Target: the zinc-binding loop region of a homing endonuclease domain-containing protein from Dreissena polymorpha.

Target sequence: MEGKHDFWVQLQERLVEQCFKSPDSDCLVWTGCTTNGNRPYYGRIWVKMPSDDKGRSYLAHRVAVMCHLRVALGRNDLVSHLCGHSLCVNACHLTIEPLSTNIDRRTC

Starting nanobody, numbered sequentially along the chain: QVQLQESGGGLVQAGGSLRLSCAASGNIFGIVLMGWYRQAPGKEREFVAGIVYDEEYYADSVKGRFTISRDNAKNTVYLQMNSLKPEDTAVYYCAAKPRGGRLLYWGQGTQVTVSS

Backbone model:
């Protein structure tokens, strides 16, 4: 039963439920709501963090990294795609910047 | 609530071409994934090609031979199948997923048979 009540596990389950898994590239492709306007489009998901009084909309790939690391990211932590697919939320295809001294550091 | 109608299947010689079409109707607002799966006898249904928003995805077995496209004005997705092989013989199913939905809508399937 471990994990069923875990905030990060439940959030990851919500994230995955809104994805299409590409069998060829291991990409986990977001099919939920996205940013509007000009490309590239990014996924968005509403999350109420335990430390916050109110929920808000987050970029889905940032949420994917947070679920994987089980920590909230700071405002200066930018998440970038290694796979070139802006809707991908597979944490293993994502990196955290501005950790530029390790700019190619993967989350897996 | 969403109906998917496939057409274009049939019998073709190896090396030949076919073009499949899938028209979506009903409550089609907000469909963000449209694509094709196939199922050969005795095998599990497998992904072939799909469009999610503006991005195209292909199974490795069809890359370079199949091309997916979509006409948003007609809510129709097409699969151009070139250089067909006997291994491509299957029932091809159109699939669609609305934004934020958990379930795929499926068409009835269309048979593609590639003879040697």

All structures and changes in binding here are predicted by a computational model, not measured.

## Design 1: position 100

Q: How would changing G to R at position 100 of the starting nanobody affect its interaction with the target?

A: It is predicted to weaken it. G100, in CDR3, makes a backbone-to-backbone hydrogen bond with target T31, and with arginine the model finds no reliable binding pose. Such a close approach may leave little room for a long side chain. The starting design remains the reference.

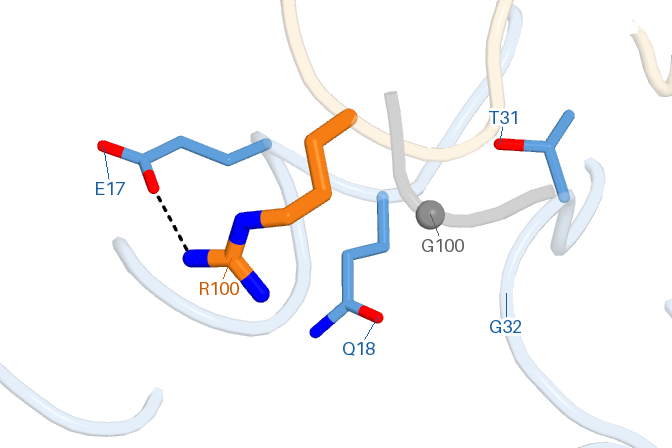
G to R at position 100 near target E17, Q18, T31 and G32, with the old residue gray, the new one orange and the target blue. Each close-up shows one of several predicted models, with close polar atoms joined by dashes; the text goes by what most predictions agree on, which may be fewer bonds.

## Design 2: position 97

Q: Is the variant with K to L at position 97 likely to gain or lose affinity?

A: It is predicted to lose a great deal. In CDR3, K97 hydrogen-bonds to the backbone of target C19 and rests against target T31. Leucine's side chain cannot donate a hydrogen bond, which may be why the variant has no dependable pose. The reference keeps K97.

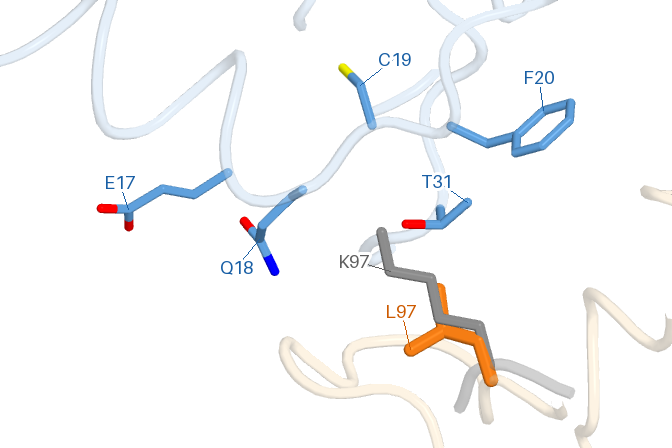
K to L at position 97, with target E17, C19, F20 and T31.

## Design 3: position 53

Q: What does Y to R at position 53 do to binding?

A: It greatly strengthens predicted binding. Y53, in CDR2, hydrogen-bonds to the backbone of target G32 and lies against T34 and L87. Arginine keeps the G32 bond, adds one to the target's W30 backbone, and packs against T31 and L87. Its several donor groups seem well suited to these backbone carbonyls.

The neighbors adjust too: binder V52 and Y57 leave target V29, and Y57 settles against target F20, S22 and P23. This design becomes the reference.

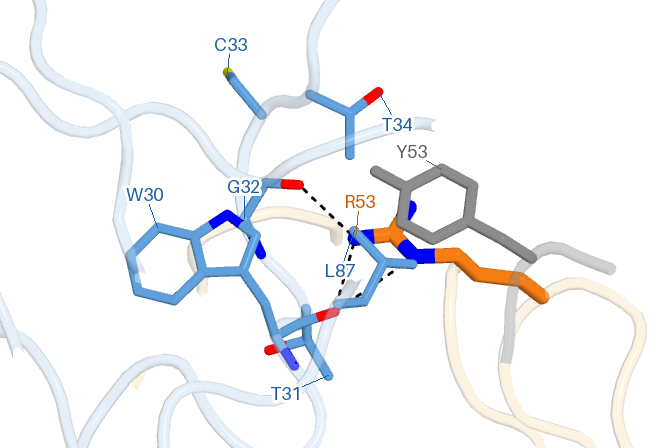
Y to R at position 53, with target W30, T31, G32, T34 and L87.

## Design 4: positions 53 and 99

Q: How would R to N at position 53, with R to A at position 99, change the interaction?

A: The pair is predicted to weaken it sharply. The shorter N53 retains the target's W30 backbone and L87 but loses G32 and T31. In CDR3, A99 only grazes the target where R99 lay against G32 and C33. Binder E55 also loses its packing with target H85, although K97 gains a hydrogen bond to target T31. Either shortening could be responsible, and neither is kept.

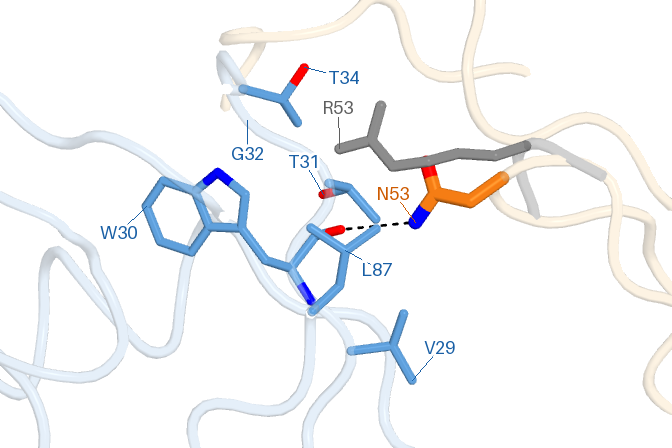
R to N at position 53, with target W30, T31, G32 and L87.

## Design 5: positions 55 and 57

Q: Is affinity likely to rise or fall with E to R at position 55 and Y to M at position 57?

A: A steep fall is predicted, with no convincing pose. In the reference's CDR2, E55 hydrogen-bonds to target H85, while Y57 covers target F20, S22 and P23. One change reverses a charge and the other removes an aromatic ring, and their effects cannot be separated. The reference stands.

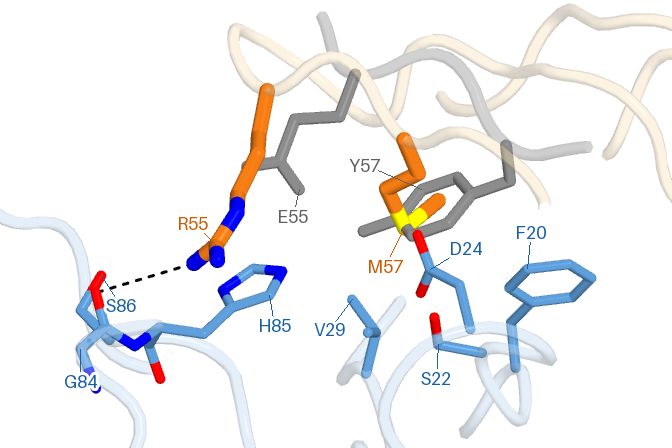
E to R at position 55 and Y to M at position 57, with target F20, S22, V29 and H85.

## Design 6: positions 98 and 99

Q: What do P to Y at position 98 and R to Q at position 99 do to binding?

A: Together they strengthen predicted binding. Y98 only brushes target T31, as proline did, and Q99 packs against target G32 and C33, as arginine did. These contacts do not explain the gain. Altered CDR3 flexibility or the removal of a positive charge might contribute, but neither change can be credited alone. Both join R53 in the new reference.

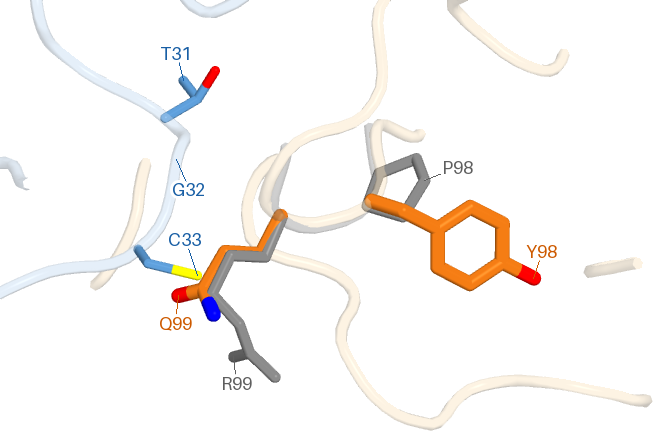
P to Y at position 98 and R to Q at position 99, with target T31, G32 and C33.

## Design 7: positions 57 and 99

Q: How would Y to S at position 57, with Q to L at position 99, change the interaction?

A: They would weaken it greatly in the model, which cannot place the variant with confidence. In this reference, Y57 hydrogen-bonds to target H85 as well as covering F20, S22 and P23, a span probably beyond serine. Leucine also replaces a polar side chain beside target G32 and C33, so the cause is uncertain. Both changes are dropped.

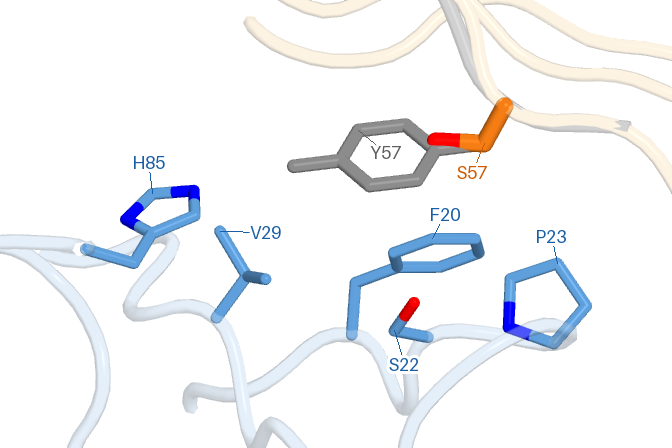
Y to S at position 57, overlaid on the earlier design's pose, with target F20, S22, P23 and H85.

## Design 8: position 53

Q: Is the variant with R to I at position 53 likely to gain or lose affinity?

A: A large loss is expected. Isoleucine makes neither of arginine's hydrogen bonds to the target's W30 and G32 backbone, and has only glancing contact with W30 and L87. Binder Q99 also slips off target C33. A short, nonpolar branch appears poorly matched to this polar site, and R53 stays.

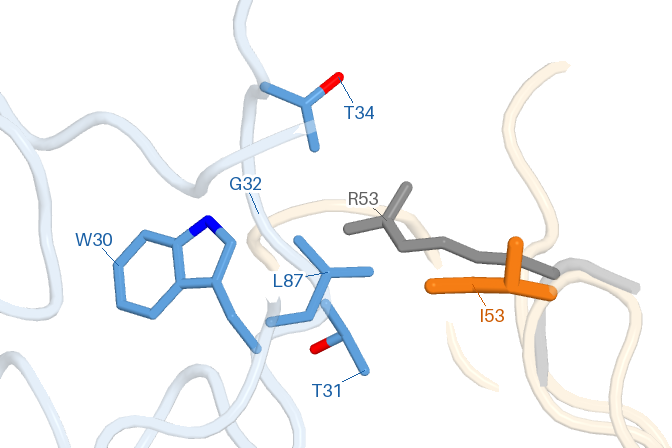
R to I at position 53, with target W30, T31, G32 and L87.

## Design 9: positions 32 and 98

Q: What do V to T at position 32 and Y to R at position 98 do to binding?

A: They greatly weaken predicted binding and leave the pose uncertain. V32, in CDR1, packs against target T31, which Y98 scarcely reaches. Threonine makes a nonpolar contact more polar, and arginine adds a positive charge next to binder K97. Either could be the problem, and the reference is unchanged.

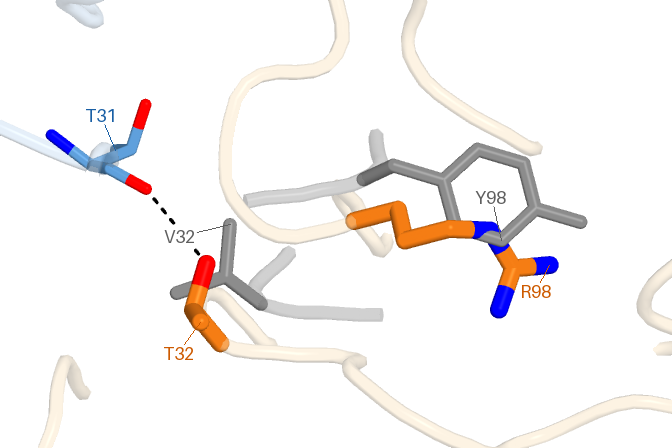
V to T at position 32 and Y to R at position 98, with target T31.

## Design 10: position 53

Q: How would R to Y at position 53 change the interaction, now that CDR3 differs from the start?

A: It is predicted to weaken it greatly. Tyrosine keeps the hydrogen bond to target W30 and the packing on T31 and L87, but misses the G32 backbone. Binder Q99 picks up a bond to G32, apparently without making up the loss. As in design 3, arginine's advantage seems to lie in holding W30 and G32 together. The reference retains it.

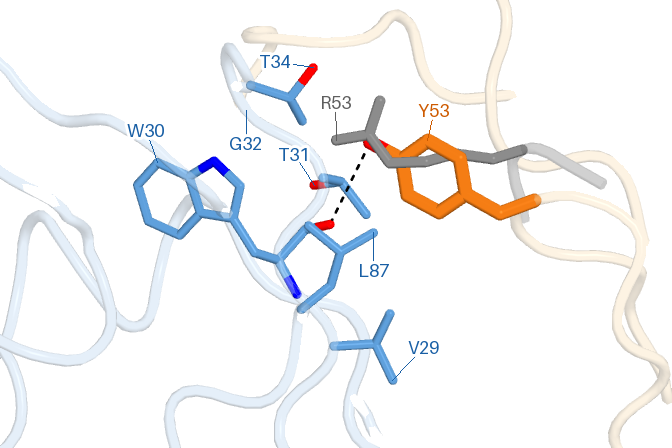
R to Y at position 53, with target W30, T31, G32 and L87.

## Design 11: position 57

Q: Is Y to W at position 57 likely to raise or lower affinity?

A: It lowers predicted affinity by a wide margin. Tryptophan packs against target F20, S22, C27, V29 and H85, and binder D60 comes against target D24. However, the P23 contact and the hydrogen bond to H85 disappear. Tyrosine's particular fit and hydroxyl seem to matter more than a larger ring, so Y57 stays.

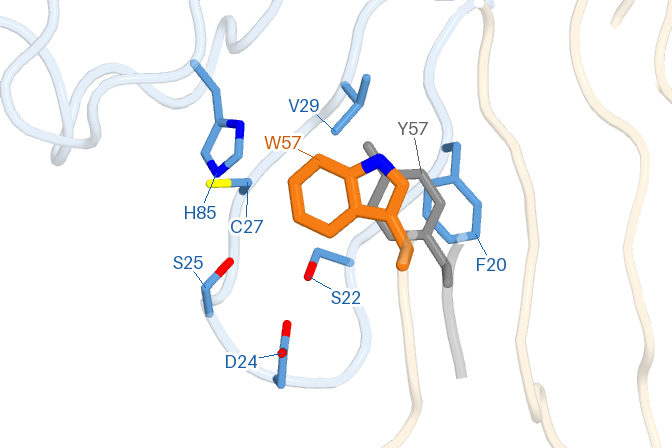
Y to W at position 57, with target F20, S22, C27, V29 and H85.

## Design 12: position 58

Q: What does Y to P at position 58 do to binding?

A: It severely weakens modelled binding. Y58, in CDR2, hardly meets target P23, and proline makes no lasting contact. The larger effects lie nearby: binder V52 moves from target F20 to L87, and R53 trades target W30 and T31 for T34 and Y41. Proline probably distorts the backbone that positions these residues. It is not kept.

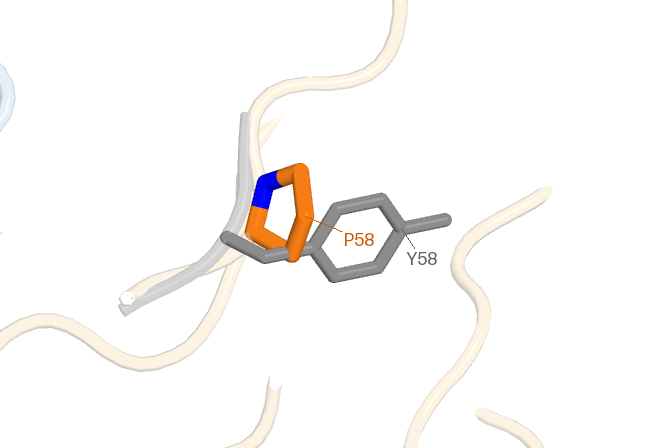
Y to P at position 58, with the old binder overlaid on the new pose and no target residue near enough to draw.

## Design 13: positions 59 and 102

Q: How would A to S at position 59, with R to K at position 102, change the interaction?

A: They are predicted to leave it about the same. S59, in CDR2, skims target P23 just as alanine does. K102, in CDR3, keeps arginine's packing against E17 on a target helix and forms a salt bridge with it. These conservative swaps bring no clear benefit, so the reference stands.

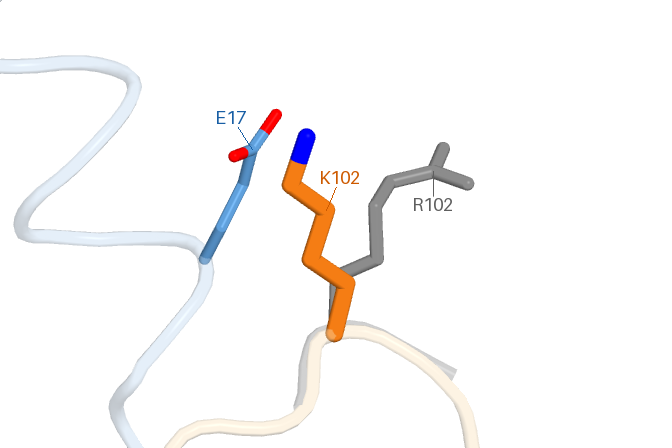
R to K at position 102, with target E17.

## Design 14: position 33

Q: Is the variant with L to V at position 33 likely to gain or lose affinity?

A: Likely neither, as predicted affinity holds. L33, in CDR1, packs against target F20, whereas the shorter valine touches target T31. Binder R53 also loses contact with target L87. The interface seems to absorb these small shifts, and the reference keeps L33.

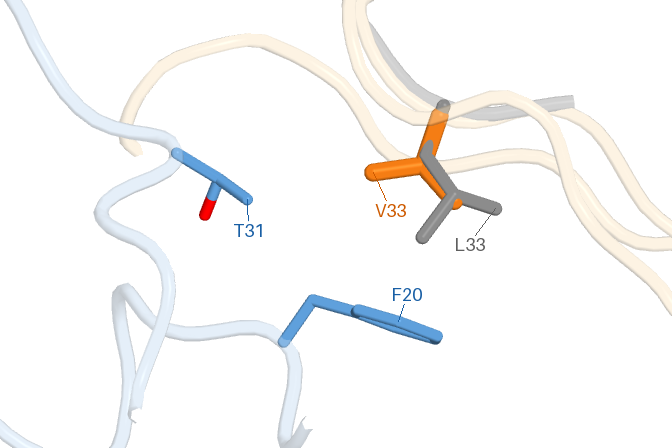
L to V at position 33, with target F20 and T31.

## Design 15: positions 33 and 100

Q: What do L to P at position 33 and G to K at position 100 do to binding?

A: They greatly weaken predicted binding, and no trustworthy pose emerges. Proline may distort CDR1 where leucine meets target F20. Lysine places a long side chain at the backbone bond to target T31, echoing design 1. Either could account for the result, and both are discarded.

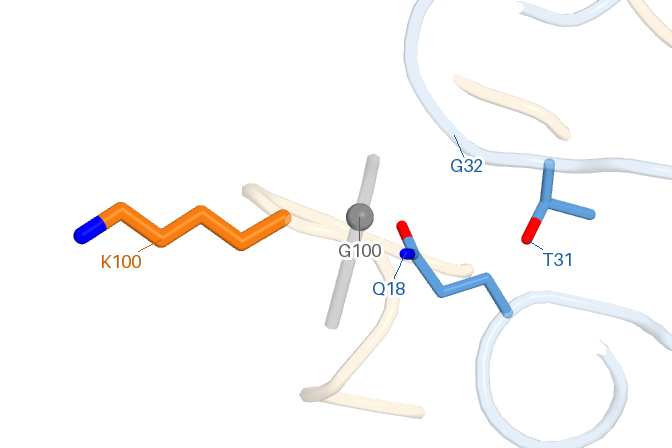
G to K at position 100, with target Q18, T31 and G32.

## Design 16: positions 33 and 98

Q: How would L to F at position 33, with Y to N at position 98, change the interaction?

A: They are expected to weaken it. F33 still packs against target F20, and N98, like tyrosine, only grazes target T31. Binder R53 loses its packing on T31, which hints at an indirect shift but does not show which change causes it. The reference stays as it is.

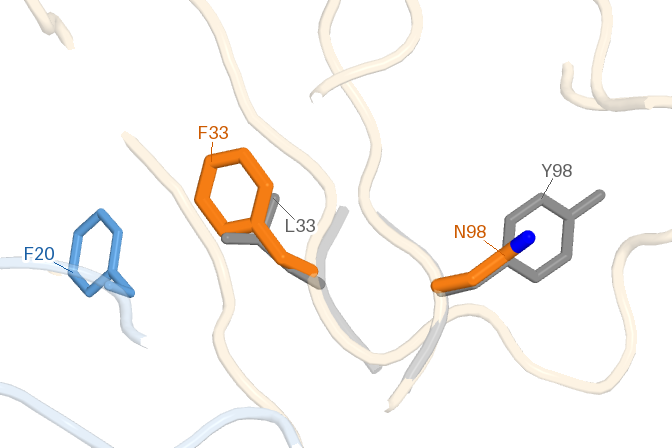
L to F at position 33 and Y to N at position 98, with target F20.

## Design 17: position 97

Q: Is affinity likely to rise or fall with K to Q at position 97?

A: It is predicted to fall. In this reference, K97 hydrogen-bonds to the backbone of target E17 and C19. Glutamine makes neither bond and only brushes target T31. Taken with design 2, this suggests that the site needs lysine's reach or charge, beyond polarity alone. K97 is retained.

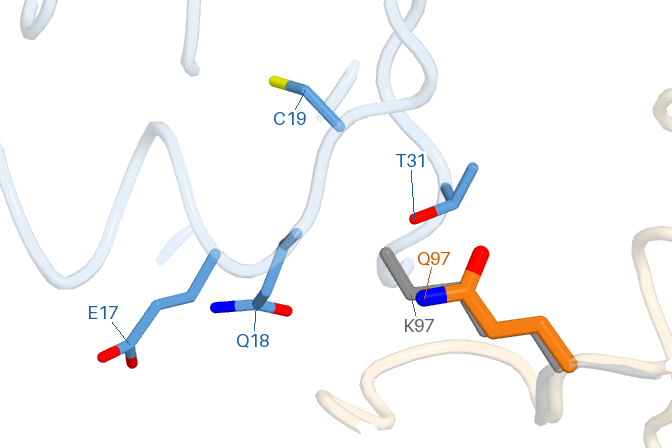
K to Q at position 97, with target E17, Q18, C19 and T31.

## Design 18: position 33

Q: What does L to Q at position 33 do to binding?

A: Nothing notable, as predicted binding holds steady. Glutamine packs against target F20 much as leucine does. With valine also tolerated, this position seems to require neither a particular length nor a strictly nonpolar side chain. The reference is unchanged.

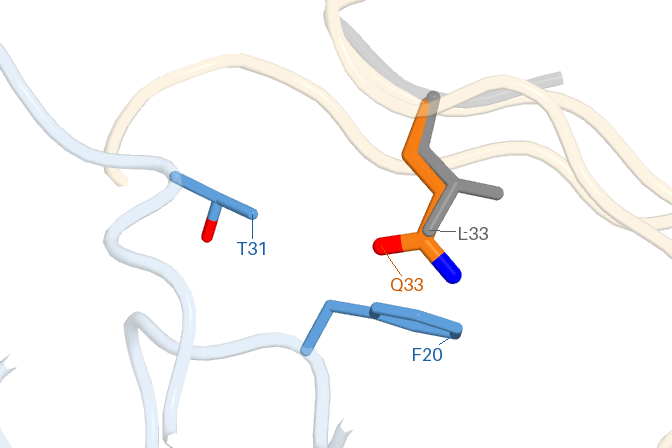
L to Q at position 33, with target F20 and T31.

## Design 19: position 57

Q: How would Y to K at position 57 change the interaction?

A: It would weaken it, according to the model. Lysine still reaches target F20 but gives up S22, P23 and the hydrogen bond to H85. Binder R53 gains a bond to the target's T31 backbone, which does not appear to compensate. A flexible chain probably cannot replace tyrosine's flat ring and hydroxyl, and the reference keeps Y57.

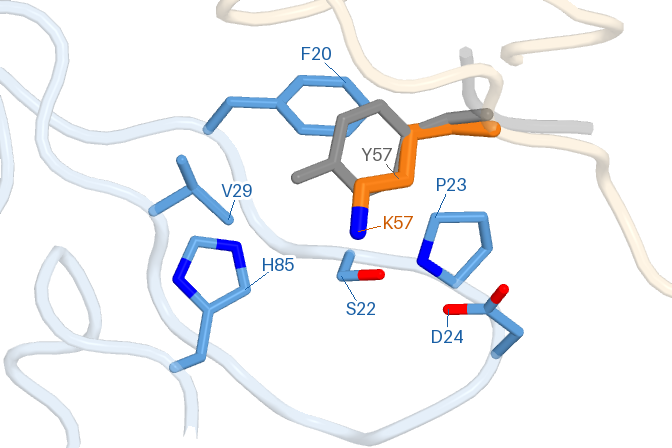
Y to K at position 57, with target F20, S22, P23 and H85.

## What this target wants

Design 6 is the best overall, with a confidently modelled interface and far stronger predicted binding than the start. It carries Y to R at position 53, P to Y at position 98 and R to Q at position 99.

Final sequence: QVQLQESGGGLVQAGGSLRLSCAASGNIFGIVLMGWYRQAPGKEREFVAGIVRDEEYYADSVKGRFTISRDNAKNTVYLQMNSLKPEDTAVYYCAAKYQGGRLLYWGQGTQVTVSS

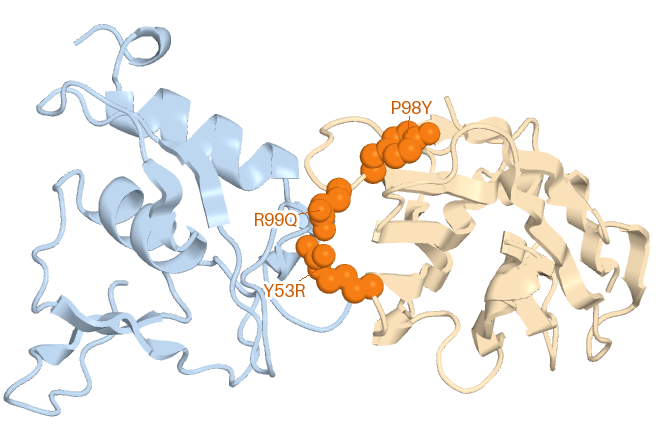
The final complex, with the target pale blue, the binder pale orange and the side chains that differ from the start as orange spheres.

The predictions favor a binder that grips the target's backbone with long hydrogen-bond donors: arginine at position 53 for W30 and G32, and lysine at position 97 for E17 and C19. They also favor glycine at position 100, whose backbone pairs with target T31.

Target F20 anchors the packing, surrounded by binder L33, F47, V52 and Y57. Tyrosine is the preferred residue at position 57, where it also covers target S22 and P23 and joins binder E55 in hydrogen-bonding to target H85. Y98 and Q99 are favored as a pair, for reasons the contacts leave open.

At the edges, binder K63 forms a salt bridge with target D24, and either arginine or lysine appears acceptable at position 102, beside target E17. Position 33 tolerates leucine, valine or glutamine.

The predictions argue against shorter or aromatic replacements for R53, nonpolar or shorter neutral replacements for K97, a larger ring or flexible chain at position 57, long basic side chains at position 100, and proline at position 58.